# Side-chain changes in a minibinder against a Tissierella praeacuta cAMP-binding domain

The starting design is a 67-residue minibinder with two helices and a short terminal loop. Its target is the cAMP-binding domain of a CRP protein or cAMP-dependent protein kinase regulatory subunit from Tissierella praeacuta. All structures and outcomes here are computed predictions, untested by experiment.

Target sequence: MLNNCVLFKGLEPAYIQQLLDCVQSATKIYGCGELIWTPFESNSKIGIILKGKVTVYANLYCGNEIIINQLCNNDIIGLSCPWSGNKVFPAFIKTNCECTILFLTQQSLLKLFELDCTIFNNFMVYISSRLRYLISKIELLAISNTKERLLCFICQQIKHKEDRIKLNKSKLINQLSISHASLYRALNQLENEQYIKKHSDGSISLKLDLNNR

Starting design: SSPYEQVLEGLYRIARALARRYAELVVEQMNAEARRRREPDKIKNPEEAKRLIDELTDYFVIIELII

Predicted starting complex, target first:
Amino acid sequence: MLNNCVLFKGLEPAYIQQLLDCVQSATKIYGCGELIWTPFESNSKIGIILKGKVTVYANLYCGNEIIINQLCNNDIIGLSCPWSGNKVFPAFIKTNCECTILFLTQQSLLKLFELDCTIFNNFMVYISSRLRYLISKIELLAISNTKERLLCFICQQIKHKEDRIKLNKSKLINQLSISHASLYRALNQLENEQYIKKHSDGSISLKLDLNNR
Amino acid sequence: SSPYEQVLEGLYRIARALARRYAELVVEQMNAEARRRREPDKIKNPEEAKRLIDELTDYFVIIELII
């Protein structure tokens, strides 16, 4: 149901369809393994996956292909594109199965915003949350010491009134731009220096009270 | 253009500036990590650094703004 799409959150499915009928759109059907999007194409459109699953890939400067994301029903392709000013899309998107994708132009999005400002509000809330997340990553990466970066990350997680956290180590390695070995060394250092306590269930707590900061 | 478009263009410009700052830090950390291991810098000259920062900026805009 399209009301699970972030753009249409809080709207009824039949009403969403009425709004979509008022704008220019294009529905395209792709077979399994087809490229929807390639690098070096300018793009000011978005795609909403009506049915199917796709994978976003990038080539790193070292030549290796990595999977960035997997998207499915009601997910949006290219939400970053319409007003970015960027003419190059440095990743490609390939289908994992038969897919049906609804494409909306920049002008169609503007018309949707005029028809119902809830859609614009949903867009703004989402982008704002992504900006806050990016600022958080900048703050963490500006800390040059791996141990201090890890401590700062743990403190940020506990600010949400959790007494303990369990770390997703693979996600954390990516977020902090550190090696597996560096993560374990930093955790051991924090424990030895009495900044954290490791619990038998695999969770971690702080030994410092941060509520006073 | 419309009021919505003006706000959105400004917001995307801010998003790209933040992504560029993050990309700059990533490139700095690549060389800092090499130096901690007593290895040669991975990014040796300003022109190579600029190309990588530009590429990573586009990449982080996509990653951070994709749902």
């Amino acid at each position: 149901m399209l009301n699970n799409c972030v753009l249409f959150k809080g709207l009824e499915p039949a009403y969403i369809q009425q709004l979509l009928d008022c704008v220019q759109s294009a529905t395209k059907i792709y077979g399994c393994g087809e490229l929807i999007w390639t690098p070096f194409e300018s793009n000011s459109k978005i795609g909403i996956i009506l049915k199917g699953k796709v994978t976003v890939y990038a080539n790193l400067y070292c030549g290796n292909e990595i999977i960035i994301n997997q998207l499915c029903n009601n997910d949006i392709i290219g939400l970053s594109c319409p007003w970015s000013g960027n003419k190059v899309f440095p990743a490609f998107i390939k289908t994992n199965c038969e897919c049906t994708i609804l494409f909306l132009t920049q002008q169609s999005l503007l018309k949707l915003f005029e028809l119902d400002c809830t859609i614009f509000n949903n867009f703004m809330v989402y982008i704002s949350s992504r900006l806050r997340y990016l600022i958080s990553k900048i703050e963490l990466l500006a800390i040059s010491n791996t141990k201090e970066r890890l401590l700062c990350f743990i403190c940020q997680q506990i600010k949400h009134k959790e007494d303990r956290i369990k770390l997703n180590k693979s996600k954390l390695i990516n977020q902090l731009s550190i090696s597996h070995a560096s993560l374990y060394r930093a955790l051991n250092q924090l424990e030895n220096e009495q900044y954290i306590k490791k619990h038998s269930d695999g969770s971690i707590s702080l030994k410092l009270d941060l509520n006073n900061r | 253009s419309s009021p919505y478009e003006q706000v959105l263009e400004g917001l995307y410009r801010i998003a790209r500036a933040l992504a560029r700052r993050y990309a700059e830090l990533v490139v700095e950390q690549m060389n800092a990590e090499a130096r901690r291991r007593r290895e040669p810098d991975k990014i040796k000259n300003p022109e190579e650094a600029k190309r990588l920062i530009d590429e990573l900026t586009d990449y982080f805009v996509i990653i951070e703004l994709i749902i």

The binder's first helix lays Y4, L8, L11, L18, Y22 and L25 along a largely hydrophobic helical surface, from target F113 to A142. The second helix meets target I68, F89 and P90, and its E64 forms salt bridges with target R130 and K137. Each variant is made from the incumbent, the best design so far, and compared with it.

## The two helices

The predicted interaction with the target is unaffected by V61->H. In the second helix, valine only grazes target S80, while histidine rests against target S84. The exchange appears to add little, and V61 stays.

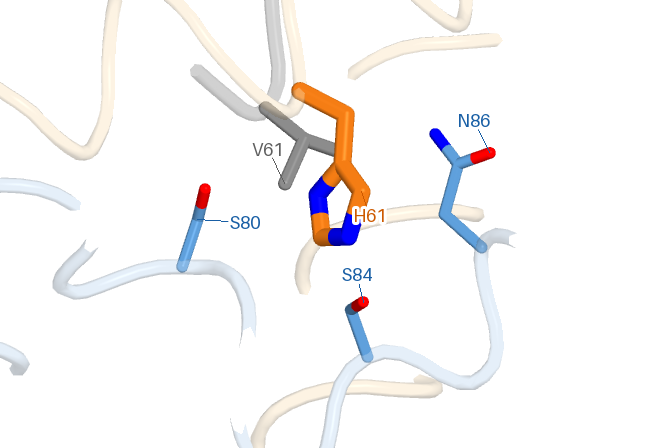
V61->H, with the old side chain in gray, the new one in orange, and target S80, S84 and N86 in blue. Here and below, any dashes link polar atoms that lie close in one sampled model; the description keeps to bonds found in a majority of the models.

The change L25->W makes the binder's modelled hold far looser. Leucine sits in the first helix against target I138, L141 and A142, whereas the tryptophan variant cannot be placed reliably. The indole is probably too bulky for this patch, and L25 is retained.

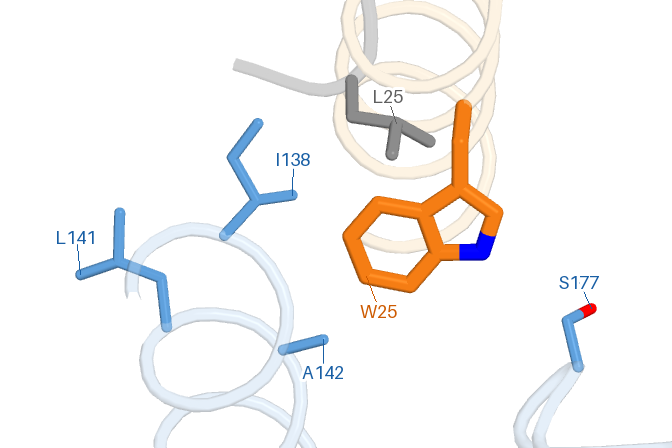
L25->W beside target I138, L141, A142 and S177.

Predicted binding is steady with E9->A. The first-helix glutamate brushes target W83, and alanine makes no lasting contact, so there seems to be little to lose. The incumbent stands.

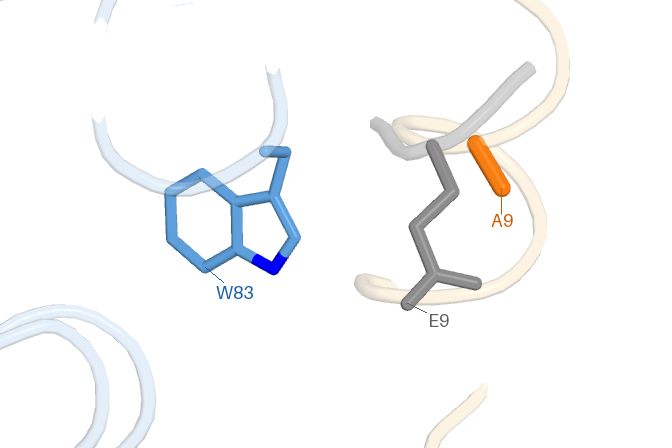
E9->A beside target W83.

## The target's strands and the binder's C-terminal region

In the I63->K variant, the computed association with the target is stronger than in the incumbent. Both side chains lie against target I68 from near the end of the second helix. Lysine may suit the site by keeping a hydrocarbon contact while offering its charge to water. Elsewhere, binder E55 gains a hydrogen bond to the backbone of target Y61, which binder M30 no longer touches. This variant becomes the incumbent.

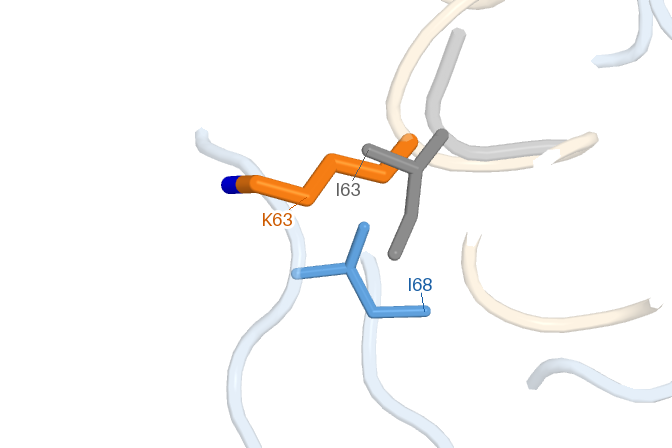
I63->K beside target I68.

Binding under I67->F is predicted to be preserved. The terminal isoleucine touches target L71, D75 and Y126. Phenylalanine instead lies among target W37, V56, I77, G78, A91 and I93, with a backbone hydrogen bond to N69. Binder Y12 meanwhile loses its hydrogen bond to the backbone of target L79, which may offset the new packing. The change is not kept.

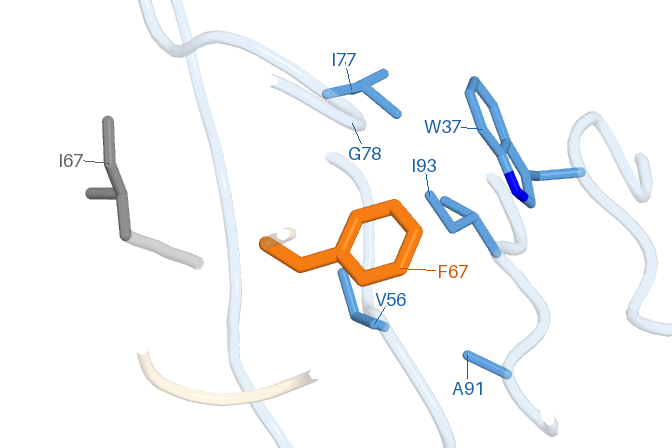
I67->F, with the old binder overlaid on the new pose, among target W37, V56, I77, G78, A91 and I93.

The modelled interaction benefits from Y59->I. The second-helix tyrosine spans the target's L60, I66 and I68, and isoleucine keeps only I68. Farther away, binder R36 gains a salt bridge to target E148, and binder E64 meets target L134. The smaller side chain may let the binder settle more favorably. It is carried forward with K63.

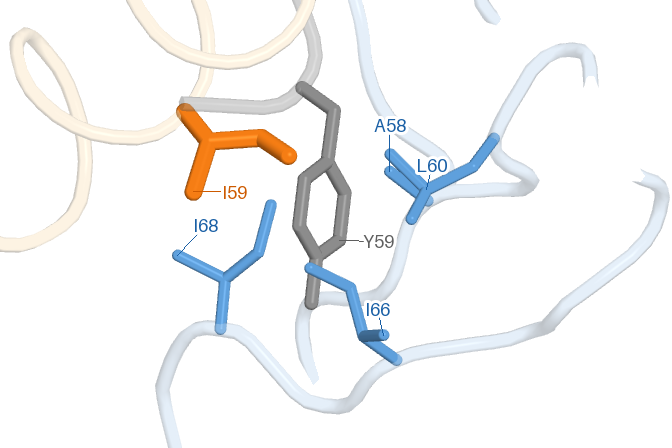
Y59->I beside target A58, L60, I66 and I68.

## Along the first helix

With R16->V, the expected hold on the target is looser. Arginine only skims target K87, and valine has no persistent partner. Binder E5 also leaves target L110, and binder Y12 loses its hydrogen bond to target L79. So faint a direct contact hardly explains the result, though valine's lower helix propensity may contribute. R16 stays.

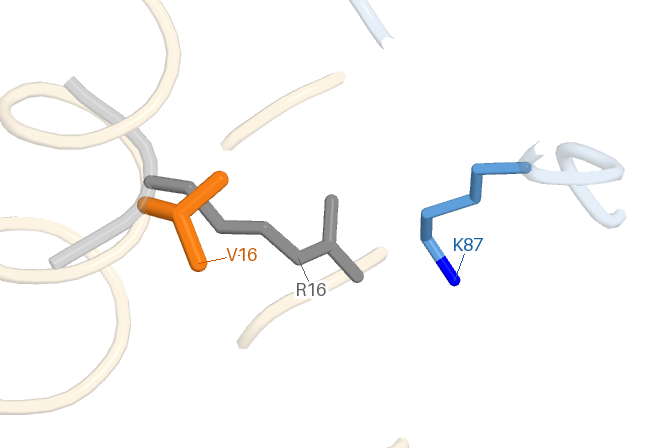
R16->V beside target K87.

The computed verdict on Q29->D is steady binding. Glutamine touches target L141 and N145, while the shorter aspartate reaches only L141. The N145 contact appears dispensable, and the incumbent is unchanged.

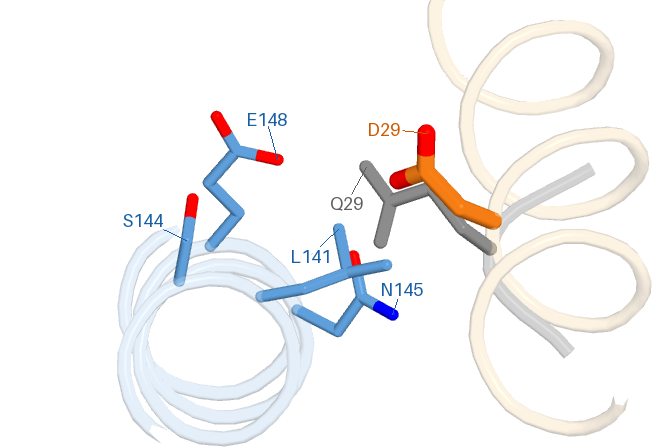
Q29->D beside target L141, S144, N145 and E148.

The L8->G variant is predicted to bind as strongly as the incumbent. Leucine nestles among target W83, F113, F120 and F123, while glycine retains just a trace of contact with W83. Binder V7 and L11 pick up target F120 and F123, respectively, and may compensate for what would ordinarily be a costly loss. L8 remains.

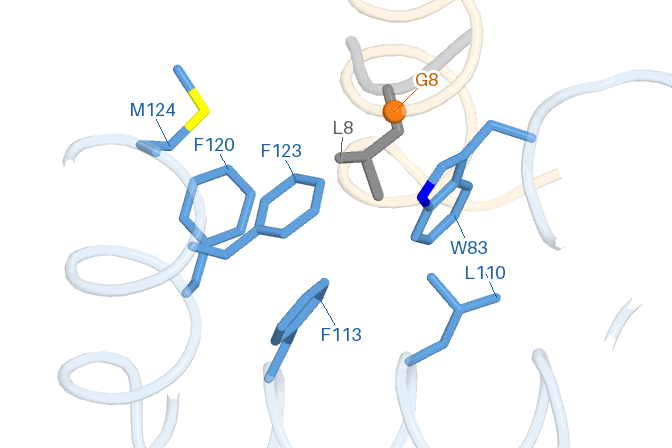
L8->G beside target W83, L110, F113, F120, F123 and M124.

Modelled binding under R21->P is severely impaired. Arginine lies against target I138. Proline loses that contact, and binder L18 and L25 also come away from I138. Lacking a backbone amide hydrogen, proline probably distorts the helix that aligns these residues. The change is discarded.

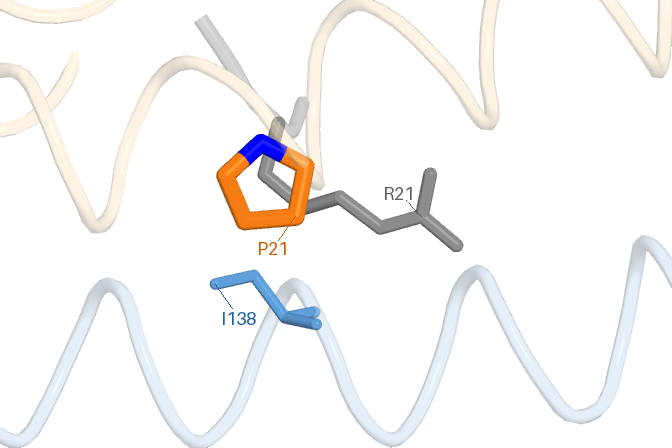
R21->P beside target I138.

## The binder's terminal residue

The predicted interaction suffers when I67->F is made in the incumbent that now carries I59. Here isoleucine touches target G78, L79 and S80. Phenylalanine keeps G78 and the backbone hydrogen bond to target N69, but trades L79 and S80 for W37, V56, I77 and I93. Binder Y12 again loses its hydrogen bond to target L79. The same change was neutral earlier, so its cost may depend on which isoleucine contacts it replaces. I67 stays.

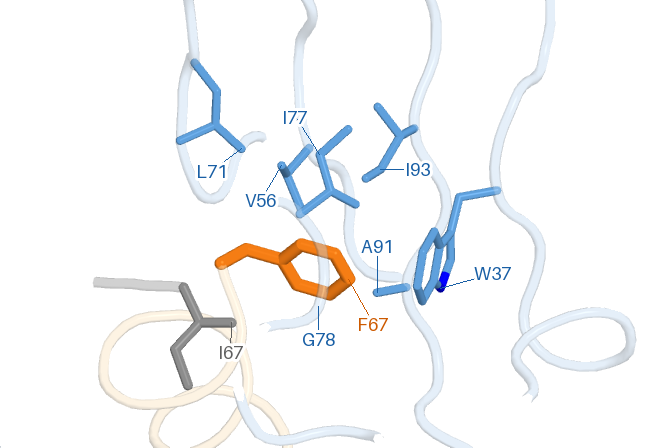
I67->F among target W37, V56, L71, I77, G78, A91 and I93.

## The target's helical face and the W83 region

The change R21->T leaves the computed hold neither tighter nor looser. Threonine touches target I138 as arginine does, which suggests that proline's penalty comes from the backbone rather than the lost charge. The incumbent keeps R21.

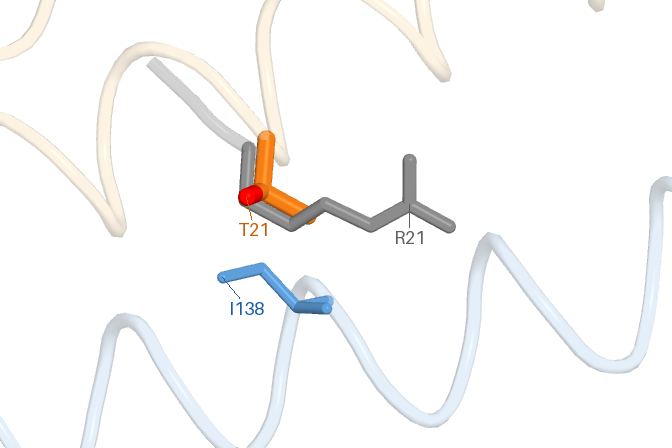
R21->T beside target I138.

Binding is expected to hold steady with L65->V. At the end of the second helix, leucine contacts target R130 and L131, while valine contacts L131 and L134. Either aliphatic side chain seems adequate, and L65 is retained.

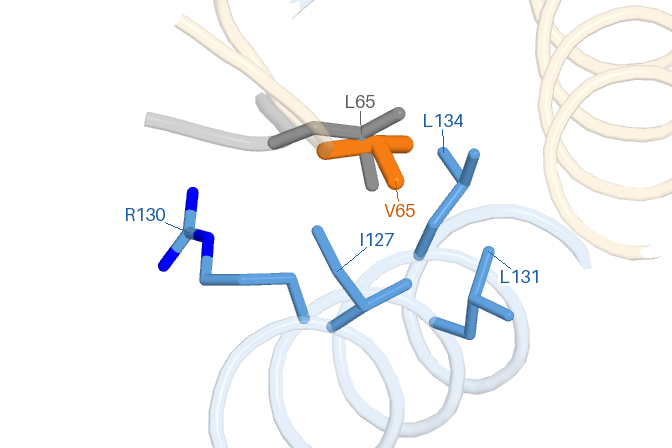
L65->V beside target I127, R130, L131 and L134.

In the E9->N variant, predicted binding is as strong as in the incumbent. Glutamate here rests on target W83, and asparagine adds hydrogen bonds to target W83 and S84. However, binder Y12 leaves W83 and binder L8 leaves target F120, possibly cancelling the gain. The change is not adopted.

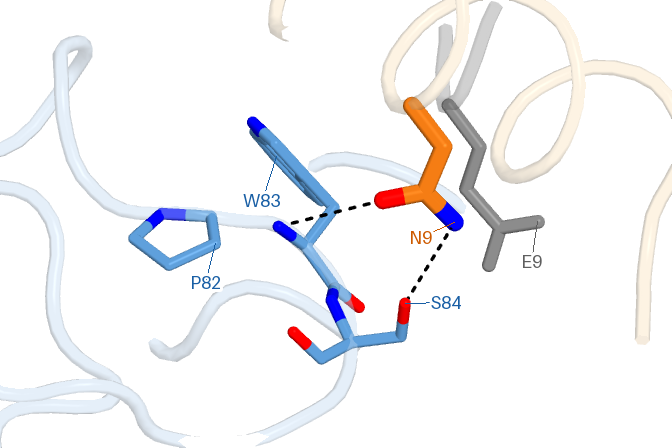
E9->N beside target P82, W83 and S84.

Computed binding under I66->G is improved. In the binder's terminal loop, isoleucine leans on target Y126 and R130, whereas glycine keeps only the backbone hydrogen bond to Y126. Neighboring I67 gains a backbone-to-backbone hydrogen bond with target L79 as binder Y12 loses its bond there, and binder Y22 gains one to target K137. Glycine's flexibility plausibly helps the tail pair with the target loop. This variant becomes the incumbent.

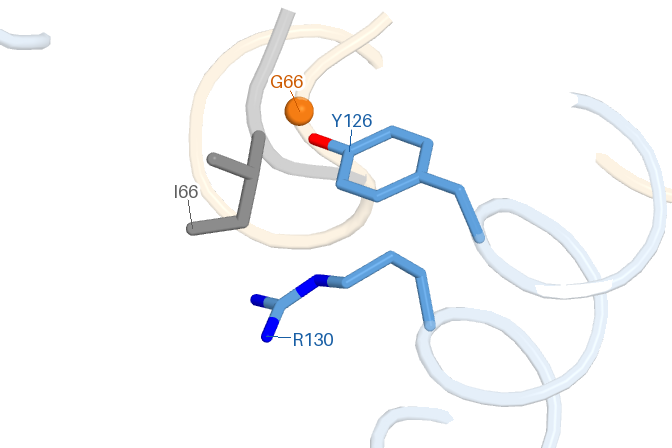
I66->G beside target Y126 and R130.

## The whole interface

The best design overall is I63->K + Y59->I + I66->G. It ranks far above the start in predicted binding, and its interface is modelled with confidence.

Final design: SSPYEQVLEGLYRIARALARRYAELVVEQMNAEARRRREPDKIKNPEEAKRLIDELTDIFVIKELGI

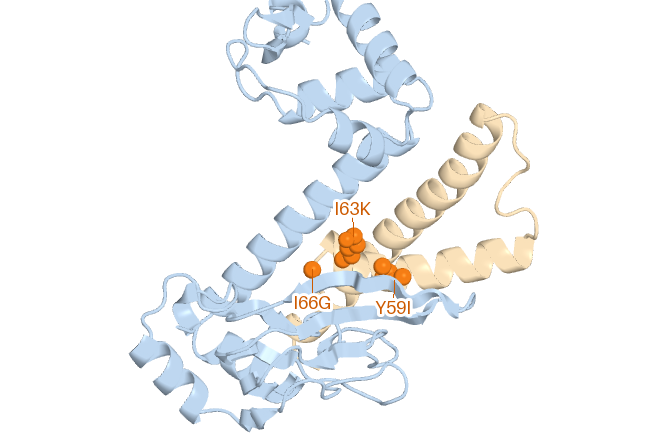
The final complex, with the target in pale blue, the binder in pale orange, and the side chains that differ from the start as orange spheres.

The predictions favor an unbroken first helix presenting aromatic and aliphatic side chains to the target's helical face. Binder Y4, L8, L11 and Y12 cover the region around target W83 and F120, although L8 can be removed without evident cost. Binder L18, Y22 and L25 surround target I138, with leucine much preferred to tryptophan at 25.

In the rest of the binder, the predictions favor isoleucine over tyrosine at 59 and lysine over isoleucine at 63, both against target I68. They also favor a flexible glycine at 66, followed by an isoleucine whose backbone pairs with target L79 and S80. An acidic residue at 64 meets target K137, and leucine or valine serves at 65.

The changes to avoid, by these predictions, are proline at 21, tryptophan at 25, valine at 16 and, once I59 is present, phenylalanine at 67. Positions 9, 29 and 61 tolerate the changes tried, and extra local contacts alone do not ensure better modelled binding.